Sequential substitutions in a 76-residue minibinder for an acetyltransferase family protein

The target was an acetyltransferase family protein from Latilactobacillus, possibly a single domain of it.

Target sequence: MQTSVIDIRPAQAADARAYLCFLKAVAKETRYVALPAELATLTPLFTEFLIASILESQQDVLLLAFDQQQIVGAIRVNSPTEQGLTHISEVSIAVLKAKWHRGIGSDLMAHLLASVREIGNPRRLELTVQARNHRAIALYKRFGFVTEAQLAAGFYAPETGYIPVVQMCQLMNMDEEI

Starting minibinder sequence: SRRRRRRLSFAIRLLVRAVRFYRRRGIQLSDEEILQIVIQIFILAGLDTDDPGFPAFKPTAFEYLRDGRRGRRRLF

This is the structural model for those sequences.
């Protein structure tokens, strides 16, 4: 039988310790997610502040997937603050490997897209994915992302060397005034 | 450089927001916690703590996090 109920909701500052643990767990178990340099220095107290900053943003979103009290997945929209670029948002998603193949990634994406449509600010969602990550690319296509480019040497891993990445995007809210 | 100045401006903005956040919640910060927050802000802004601007940034930012009124005037 499929699994326990997965609860998807916006992150709150109180989730900081659990979120940081989740990020560290993902970083250890997957080669598909680049480890941000600052992850090693983050503390729960500072992570609380970062989550609160997302919650106060009019453009950024962080949704967490819970299996009981454990964070097992996350999806984020992050937007630049530079004038002329604020309509573009980058999407990132991660799910613990033990929880793959249970539709959690699809559920996170569905909730994110609903949230972005309600916000109405982004006109362009984009993401970059390793070309070898066929499962993720298939997921993104099912949710309306299209490939715009393949970039040679877009990612480096010790076991593969330089590998291509695929840039994908989805346009939305284009019929609304800026 | 222009890039370094932009990164420093971002760090200062992030610091102001962090002070507001901790103050609003009544969170008392130990000296160790303040130091880690200052370091994390600098790194998040894309700067390195080996950057020659860090010795000037650190003491002012530290005082601002400890006592927002006293440090703010000198930082900005």

The structures and binding outcomes below were all computed; no laboratory measurement of affinity supports them.

Design 1 combined F21I, R24M and L44N in the starting minibinder. Phe21, on binder helix 1, packed against target Glu48, Phe49 and Ala52; Arg24, on the same helix, made only marginal contact with target Glu56; and Leu44, on helix 2, packed against target Glu38 and Phe46. The triple fell far behind the starting design in the prediction, so none of it was kept. No reliable arrangement of the complex emerged, which leaves the new contacts unknown. One plausible factor is that Asn44 put a polar group where a greasy side chain had met Phe46, but the three substitutions cannot be separated.

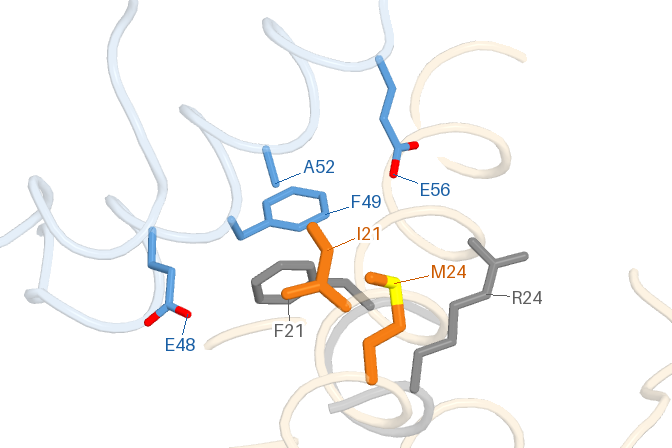
Close-up of F21I and R24M near target Glu48, Phe49, Ala52 and Glu56, with the old side chains in gray, the new ones in orange and the target's residues in blue. Throughout, dashed lines are the polar contacts of just the one model drawn; only those that persist from model to model count as bonds in the text.

Design 2 carried Y22E, I37L and Q40F. Tyr22, on helix 1, hydrogen-bonded to the backbone of target Leu45 and packed on that residue. On helix 2, Ile37 lay against target Phe46, while Gln40 touched target Thr41, Leu42, Thr43 and Phe46 and hydrogen-bonded to Thr43, including its backbone. This combination was strongly disfavored by the calculation, and the starting design remained the best design so far. The modelled complex was too uncertain to show replacement contacts. Phe40 could not have supplied the side-chain hydrogen bonds of Gln40, which may have contributed.

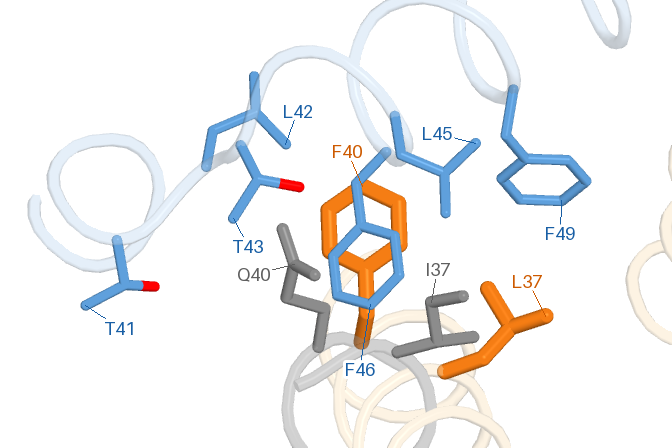
Close-up of Q40F and I37L with target Thr41, Leu42, Thr43, Leu45, Phe46 and Phe49.

Design 3 introduced A18G, L29F and I41R. Ala18, on helix 1, packed on target Phe49; Leu29, in the loop between the helices, only grazed target Leu45; and Ile41, on helix 2, packed on target Phe46. The calculation expected these substitutions to reduce affinity greatly, and they were dropped. Where the new side chains would sit could not be established. A charged Arg41 in place of a hydrophobic residue facing Phe46 is a possible cause, though not an isolated one.

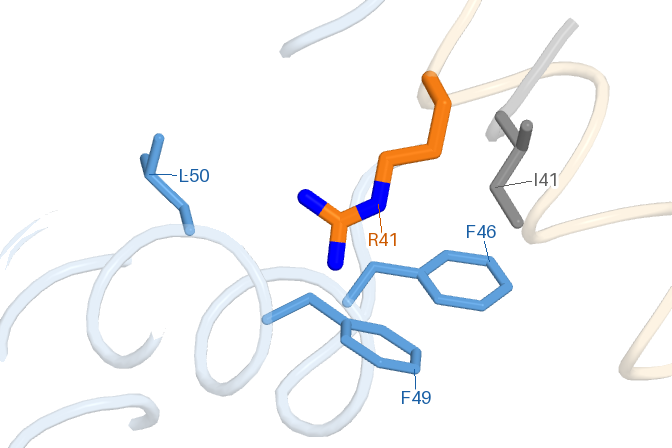
Close-up of I41R with target Phe46, Phe49 and Leu50.

Design 4 tested R17H, F21G and L44Y. Arg17, on helix 1, packed on target Phe49 and hydrogen-bonded to target Ser53. Phe21 covered target Glu48, Phe49 and Ala52, and Leu44 sat against target Glu38 and Phe46. Predicted binding was sharply diminished, and the starting design still stood. The model gave no trustworthy interface for the triple. Gly21 has no side chain with which to replace the aromatic contact of Phe21, a likely but unproven part of the loss.

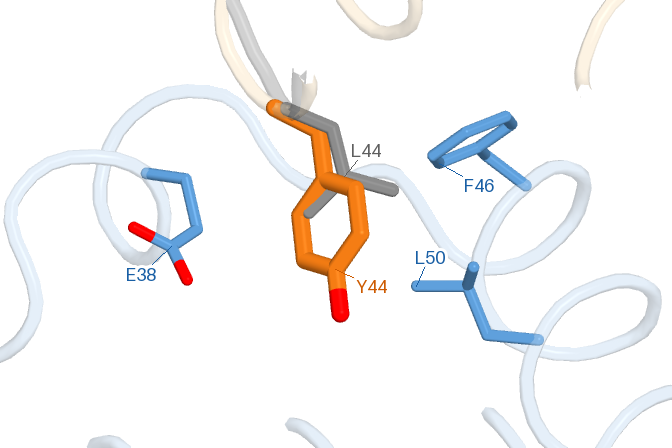
Close-up of L44Y, laid onto the earlier design's pose, with target Glu38, Phe46 and Leu50.

Design 5 paired two hydrophobic replacements, Y22I and Q40M, with the loop substitution L29V. Tyr22 and Gln40 both supplied hydrogen bonds, to the backbone of target Leu45 and to target Thr43 respectively, as well as packing; Leu29 made slight contact with target Leu45. The result came out far behind in the prediction, and all three were discarded. Contacts after the change could not be read with confidence. Ile22 lacks the hydroxyl group of Tyr, so the loss of that polar contact may have mattered.

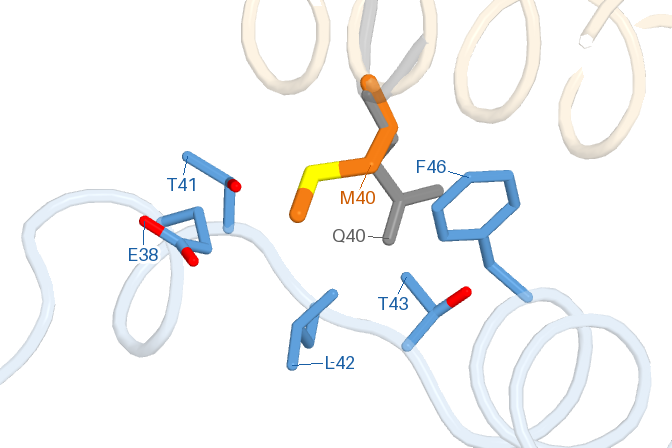
Close-up of Q40M, laid onto the earlier design's pose, with target Glu38, Thr41, Leu42, Thr43 and Phe46.

Design 6 contained R17N, Y22L and E33R. Arg17 touched target Phe49 and Ser53, Tyr22 held target Leu45 by packing and a backbone-directed hydrogen bond, and Glu33, on helix 2, also packed on target Leu45. The set was expected to reduce affinity by a wide margin and was not carried forward. The predicted complex was again poorly defined. Leu22 kept hydrophobic character but could not hydrogen-bond through its side chain, which is one possible explanation.

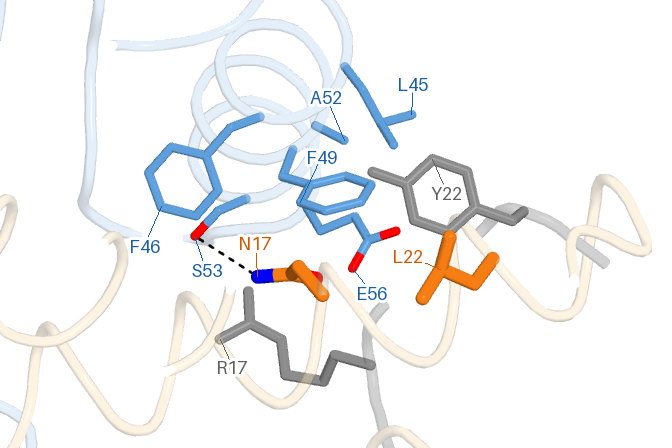
Close-up of R17N and Y22L with target Leu45, Phe46, Phe49, Ala52, Ser53 and Glu56.

Design 7 brought together Q36S, Q40E and D48P. Gln36, on helix 2, and Asp48, in the following loop, had no steady target contact, whereas Gln40 packed on target Thr41, Leu42, Thr43 and Phe46 and hydrogen-bonded to Thr43 and its backbone. The triple came out ahead in the prediction and became the best design so far, with all three substitutions carried forward. Glu40 kept both hydrogen bonds and most of the packing, losing only Thr41; Ser36 brushed Thr43, Pro48 touched nothing steadily, and the unchanged Leu44 gained contact with target Leu50. These small shifts do not clearly explain the gain.

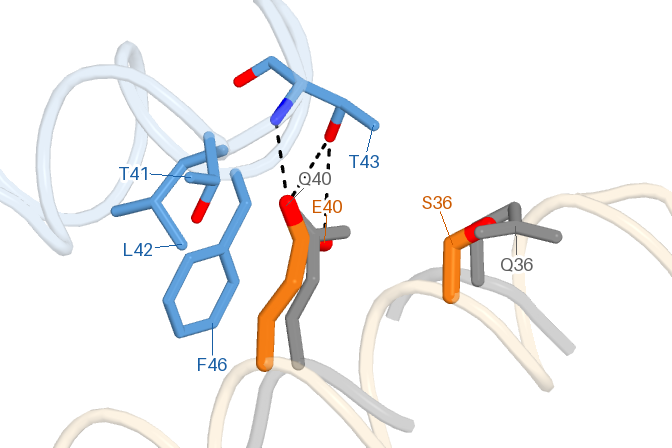
Close-up of Q40E and Q36S with target Thr41, Leu42, Thr43 and Phe46.

Design 8 applied A18K, L29M and E40L to that new background. Ala18 packed on target Phe49 and Leu29 on target Leu45, while Glu40 contacted target Leu42, Thr43 and Phe46 and hydrogen-bonded to Thr43. The calculation disfavored the combination heavily, leaving the best design so far unchanged. No dependable set of new contacts was obtained. Leu40 has no polar group to replace the hydrogen bonds of Glu40, a reasonable suspect among the three.

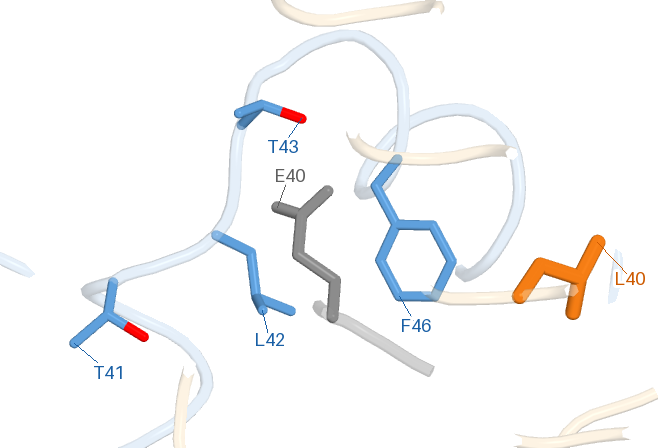
Close-up of E40L, laid onto the earlier design's pose, with target Thr41, Leu42, Thr43 and Phe46.

Design 9 had R6E, L14K and E33D. Arg6, on helix 1, lightly touched target Glu82; Leu14, on the same helix, packed on target Phe49; and Glu33 packed on target Leu45. The design was predicted to bind less well, and its substitutions were left out. Lys14 and Asp33 retained their packing, but Glu6 lost its steady contact and Leu44 lost Leu50, while Glu40 gained Thr41. Placing a negative charge near the acidic Glu82 may have been unfavorable.

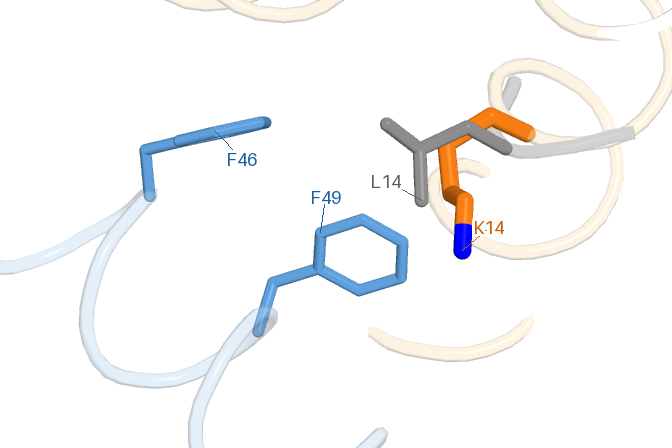
Close-up of L14K with target Phe46 and Phe49.

Design 10 exchanged hydrophobic residues for one another: L29I, I37V and L44F. Leu29 packed on target Leu45, Ile37 on target Phe46, and Leu44 on target Phe46 and Leu50. Despite the conservative chemistry, binding was predicted to diminish greatly, and none of the three was adopted. Ile29 and Phe44 kept their listed contacts, and Val37 added Leu45 to Phe46. The only listed loss was packing of the unchanged Ile43 on target Glu38, so the contacts do not account for the size of the drop.

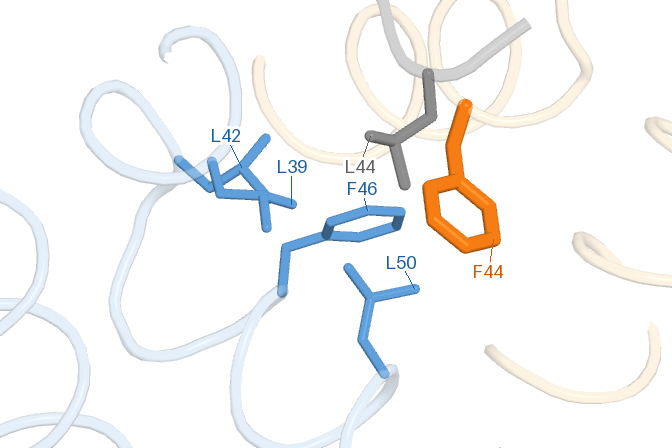
Close-up of L44F with target Leu39, Leu42, Phe46 and Leu50.

Design 11 held R17K, Y22F and E40N. Arg17 packed on target Phe49 and hydrogen-bonded to target Ser53; Tyr22 packed on target Leu45 and Phe49 and hydrogen-bonded to the Leu45 backbone; Glu40 hydrogen-bonded to target Thr43 and packed around it. The prediction placed this triple far behind, and it went no further. Its interface could not be modelled reliably. Phe22 preserved the aromatic ring but not the hydroxyl, suggesting that the polar contact may be important.

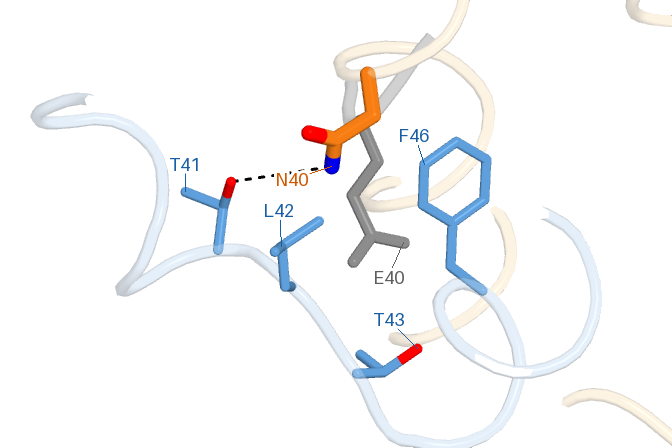
Close-up of E40N with target Thr41, Leu42, Thr43 and Phe46.

Design 12 joined R6K, L29R and E40Q. Arg6 touched target Glu82 weakly, Leu29 packed on target Leu45, and Glu40 packed on target Leu42, Thr43 and Phe46 with hydrogen bonds to Thr43. Affinity was expected to fall, and the best design so far was retained. Gln40 kept both hydrogen bonds and exchanged packing on Thr43 for packing on Thr41. Lys6 lost steady contact, Arg29 barely reached Leu45, and Leu44 no longer met Leu50. The charged Arg29 was probably a poorer partner for Leu45 than Leu29 had been.

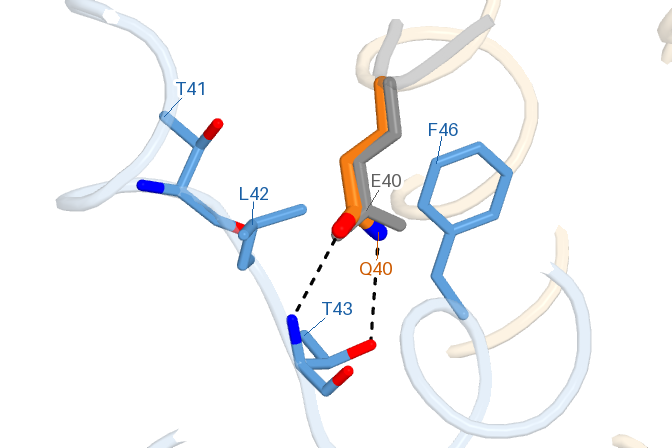
Close-up of E40Q with target Thr41, Leu42, Thr43 and Phe46.

Design 13 combined I43L and L44V, on helix 2, with G71P in a distant loop. Ile43 packed on target Glu38, Leu44 on target Phe46 and Leu50, and Gly71 on nothing steady. The calculation favored this triple, which was predicted to boost binding and was carried forward whole as the best design so far. Leu43 remained on Glu38, Val44 packed on target Leu42 instead of Phe46 and Leu50, and Pro71 still made no steady contact. The listed contacts do not reveal why the prediction improved.

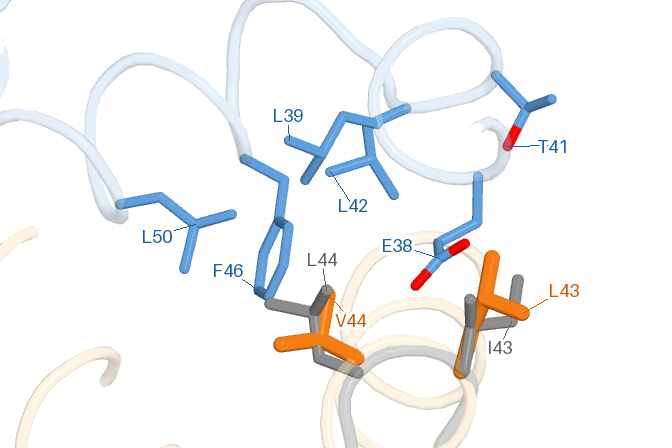
Close-up of L44V and I43L with target Glu38, Leu39, Thr41, Leu42, Phe46 and Leu50.

Design 14 altered the updated background with S9R, R17E and E33Q. Ser9, on helix 1, had no steady target contact, Arg17 packed on target Phe49, and Glu33 packed on target Leu45. Predicted affinity was essentially unchanged, so the substitutions were not adopted. Arg9 remained without a steady partner and Gln33 kept Leu45. Glu17 stayed on Phe49 and added a hydrogen bond to target Ser53, yet that extra contact brought no predicted advantage to the set.

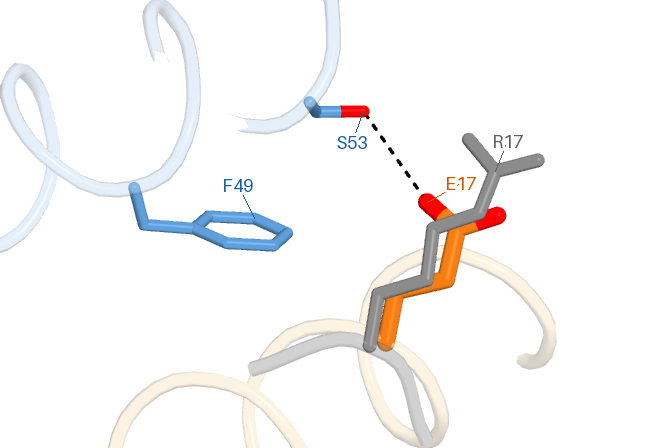
Close-up of R17E with target Phe49 and Ser53.

Design 15 included R13E, L29A and I41T. Arg13, on helix 1, hydrogen-bonded to target Thr81; Leu29 packed on target Leu45; and Ile41 packed on target Phe46. It came out behind in the prediction and was set aside. Glu13 and Thr41 made only faint contact with their former partners, and Ala29 made none that was steady. Tyr22 gained packing on Phe46 but lost its hydrogen bond to the Leu45 backbone, Glu33 and Ile37 lost their packing, and Arg25 formed a salt bridge with target Glu48. Smaller side chains at positions 29 and 41 probably left less hydrophobic contact.

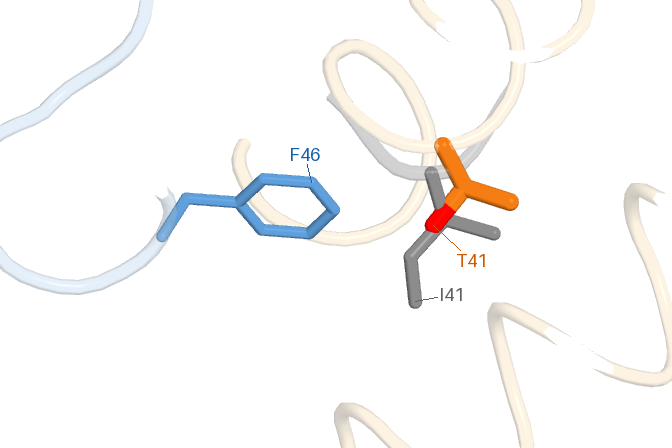
Close-up of I41T with target Phe46.

Design 16 comprised E33Q, E40Q and A56E. Glu33 packed on target Leu45, Glu40 packed on target Leu42, Thr43 and Phe46 while hydrogen-bonding to Thr43, and Ala56, on helix 3, had no steady target contact. The calculation found no meaningful difference, and the existing best was kept. Gln33 and Gln40 reproduced the earlier contacts, Glu56 remained without a steady one, and Arg13 gained packing on target Thr81. The similar size and polarity of Glu and Gln probably explain why the interface was preserved.

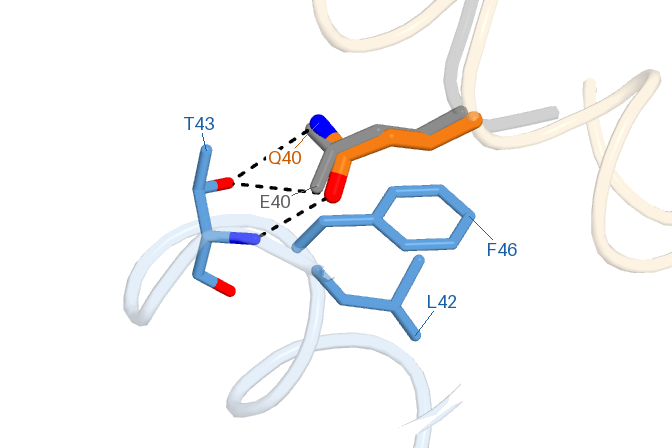
Close-up of E40Q with target Leu42, Thr43 and Phe46.

Design 13 was the overall best, predicted to bind far better than the starting minibinder. It carried Q36S, Q40E, D48P, I43L, L44V and G71P.

Final sequence: SRRRRRRLSFAIRLLVRAVRFYRRRGIQLSDEEILSIVIEIFLVAGLPTDDPGFPAFKPTAFEYLRDGRRPRRRLF

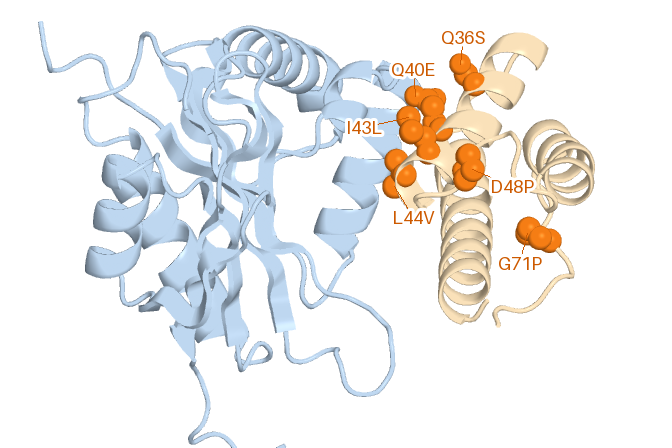
The whole final complex, with the target in pale blue, the binder in pale orange and the side chains that differ from the start as orange spheres.

The predictions favor a binder that covers the hydrophobic surface around target Leu45, Phe46 and Phe49 while satisfying polar groups at its edge. Because every design changed three residues at once, these lessons describe patterns rather than proven single effects.

On helix 1, Leu14, Ala18 and Phe21 supplied hydrophobic contact with Phe49, and every set that replaced one of them lost ground. Tyr22 combined packing with a hydrogen bond to the Leu45 backbone; sets with Glu, Ile, Leu or Phe there all fell far behind, so both features seem worth keeping. Position 17 was less clear: His, Asn and Lys appeared in poor sets, but Glu appeared in a neutral one.

On helix 2, the predictions favor a hydrophobic residue at positions 37 and 41, facing Phe46, though even a conservative change at 37 accompanied a large loss. Position 40 calls for a polar side chain long enough to hydrogen-bond with Thr43. Glu belonged to an improved set and Gln to a neutral one, whereas sets with Phe, Met, Leu or the shorter Asn did far worse. Position 33 tolerated Gln in two neutral sets. Leu43 and Val44 were favored together, while sets with Asn, Tyr or Phe at 44 were strongly disfavored.

In the loop, Leu29 is best left alone, since every set that altered it lost predicted affinity. Near the acidic Glu82, a basic Arg6 is the sensible choice, and the final model shows a salt bridge there. Above all, the predictions advise against placing charge in the hydrophobic center, removing the polar partners of Leu45 and Thr43, or assuming that one greasy side chain can stand in for another.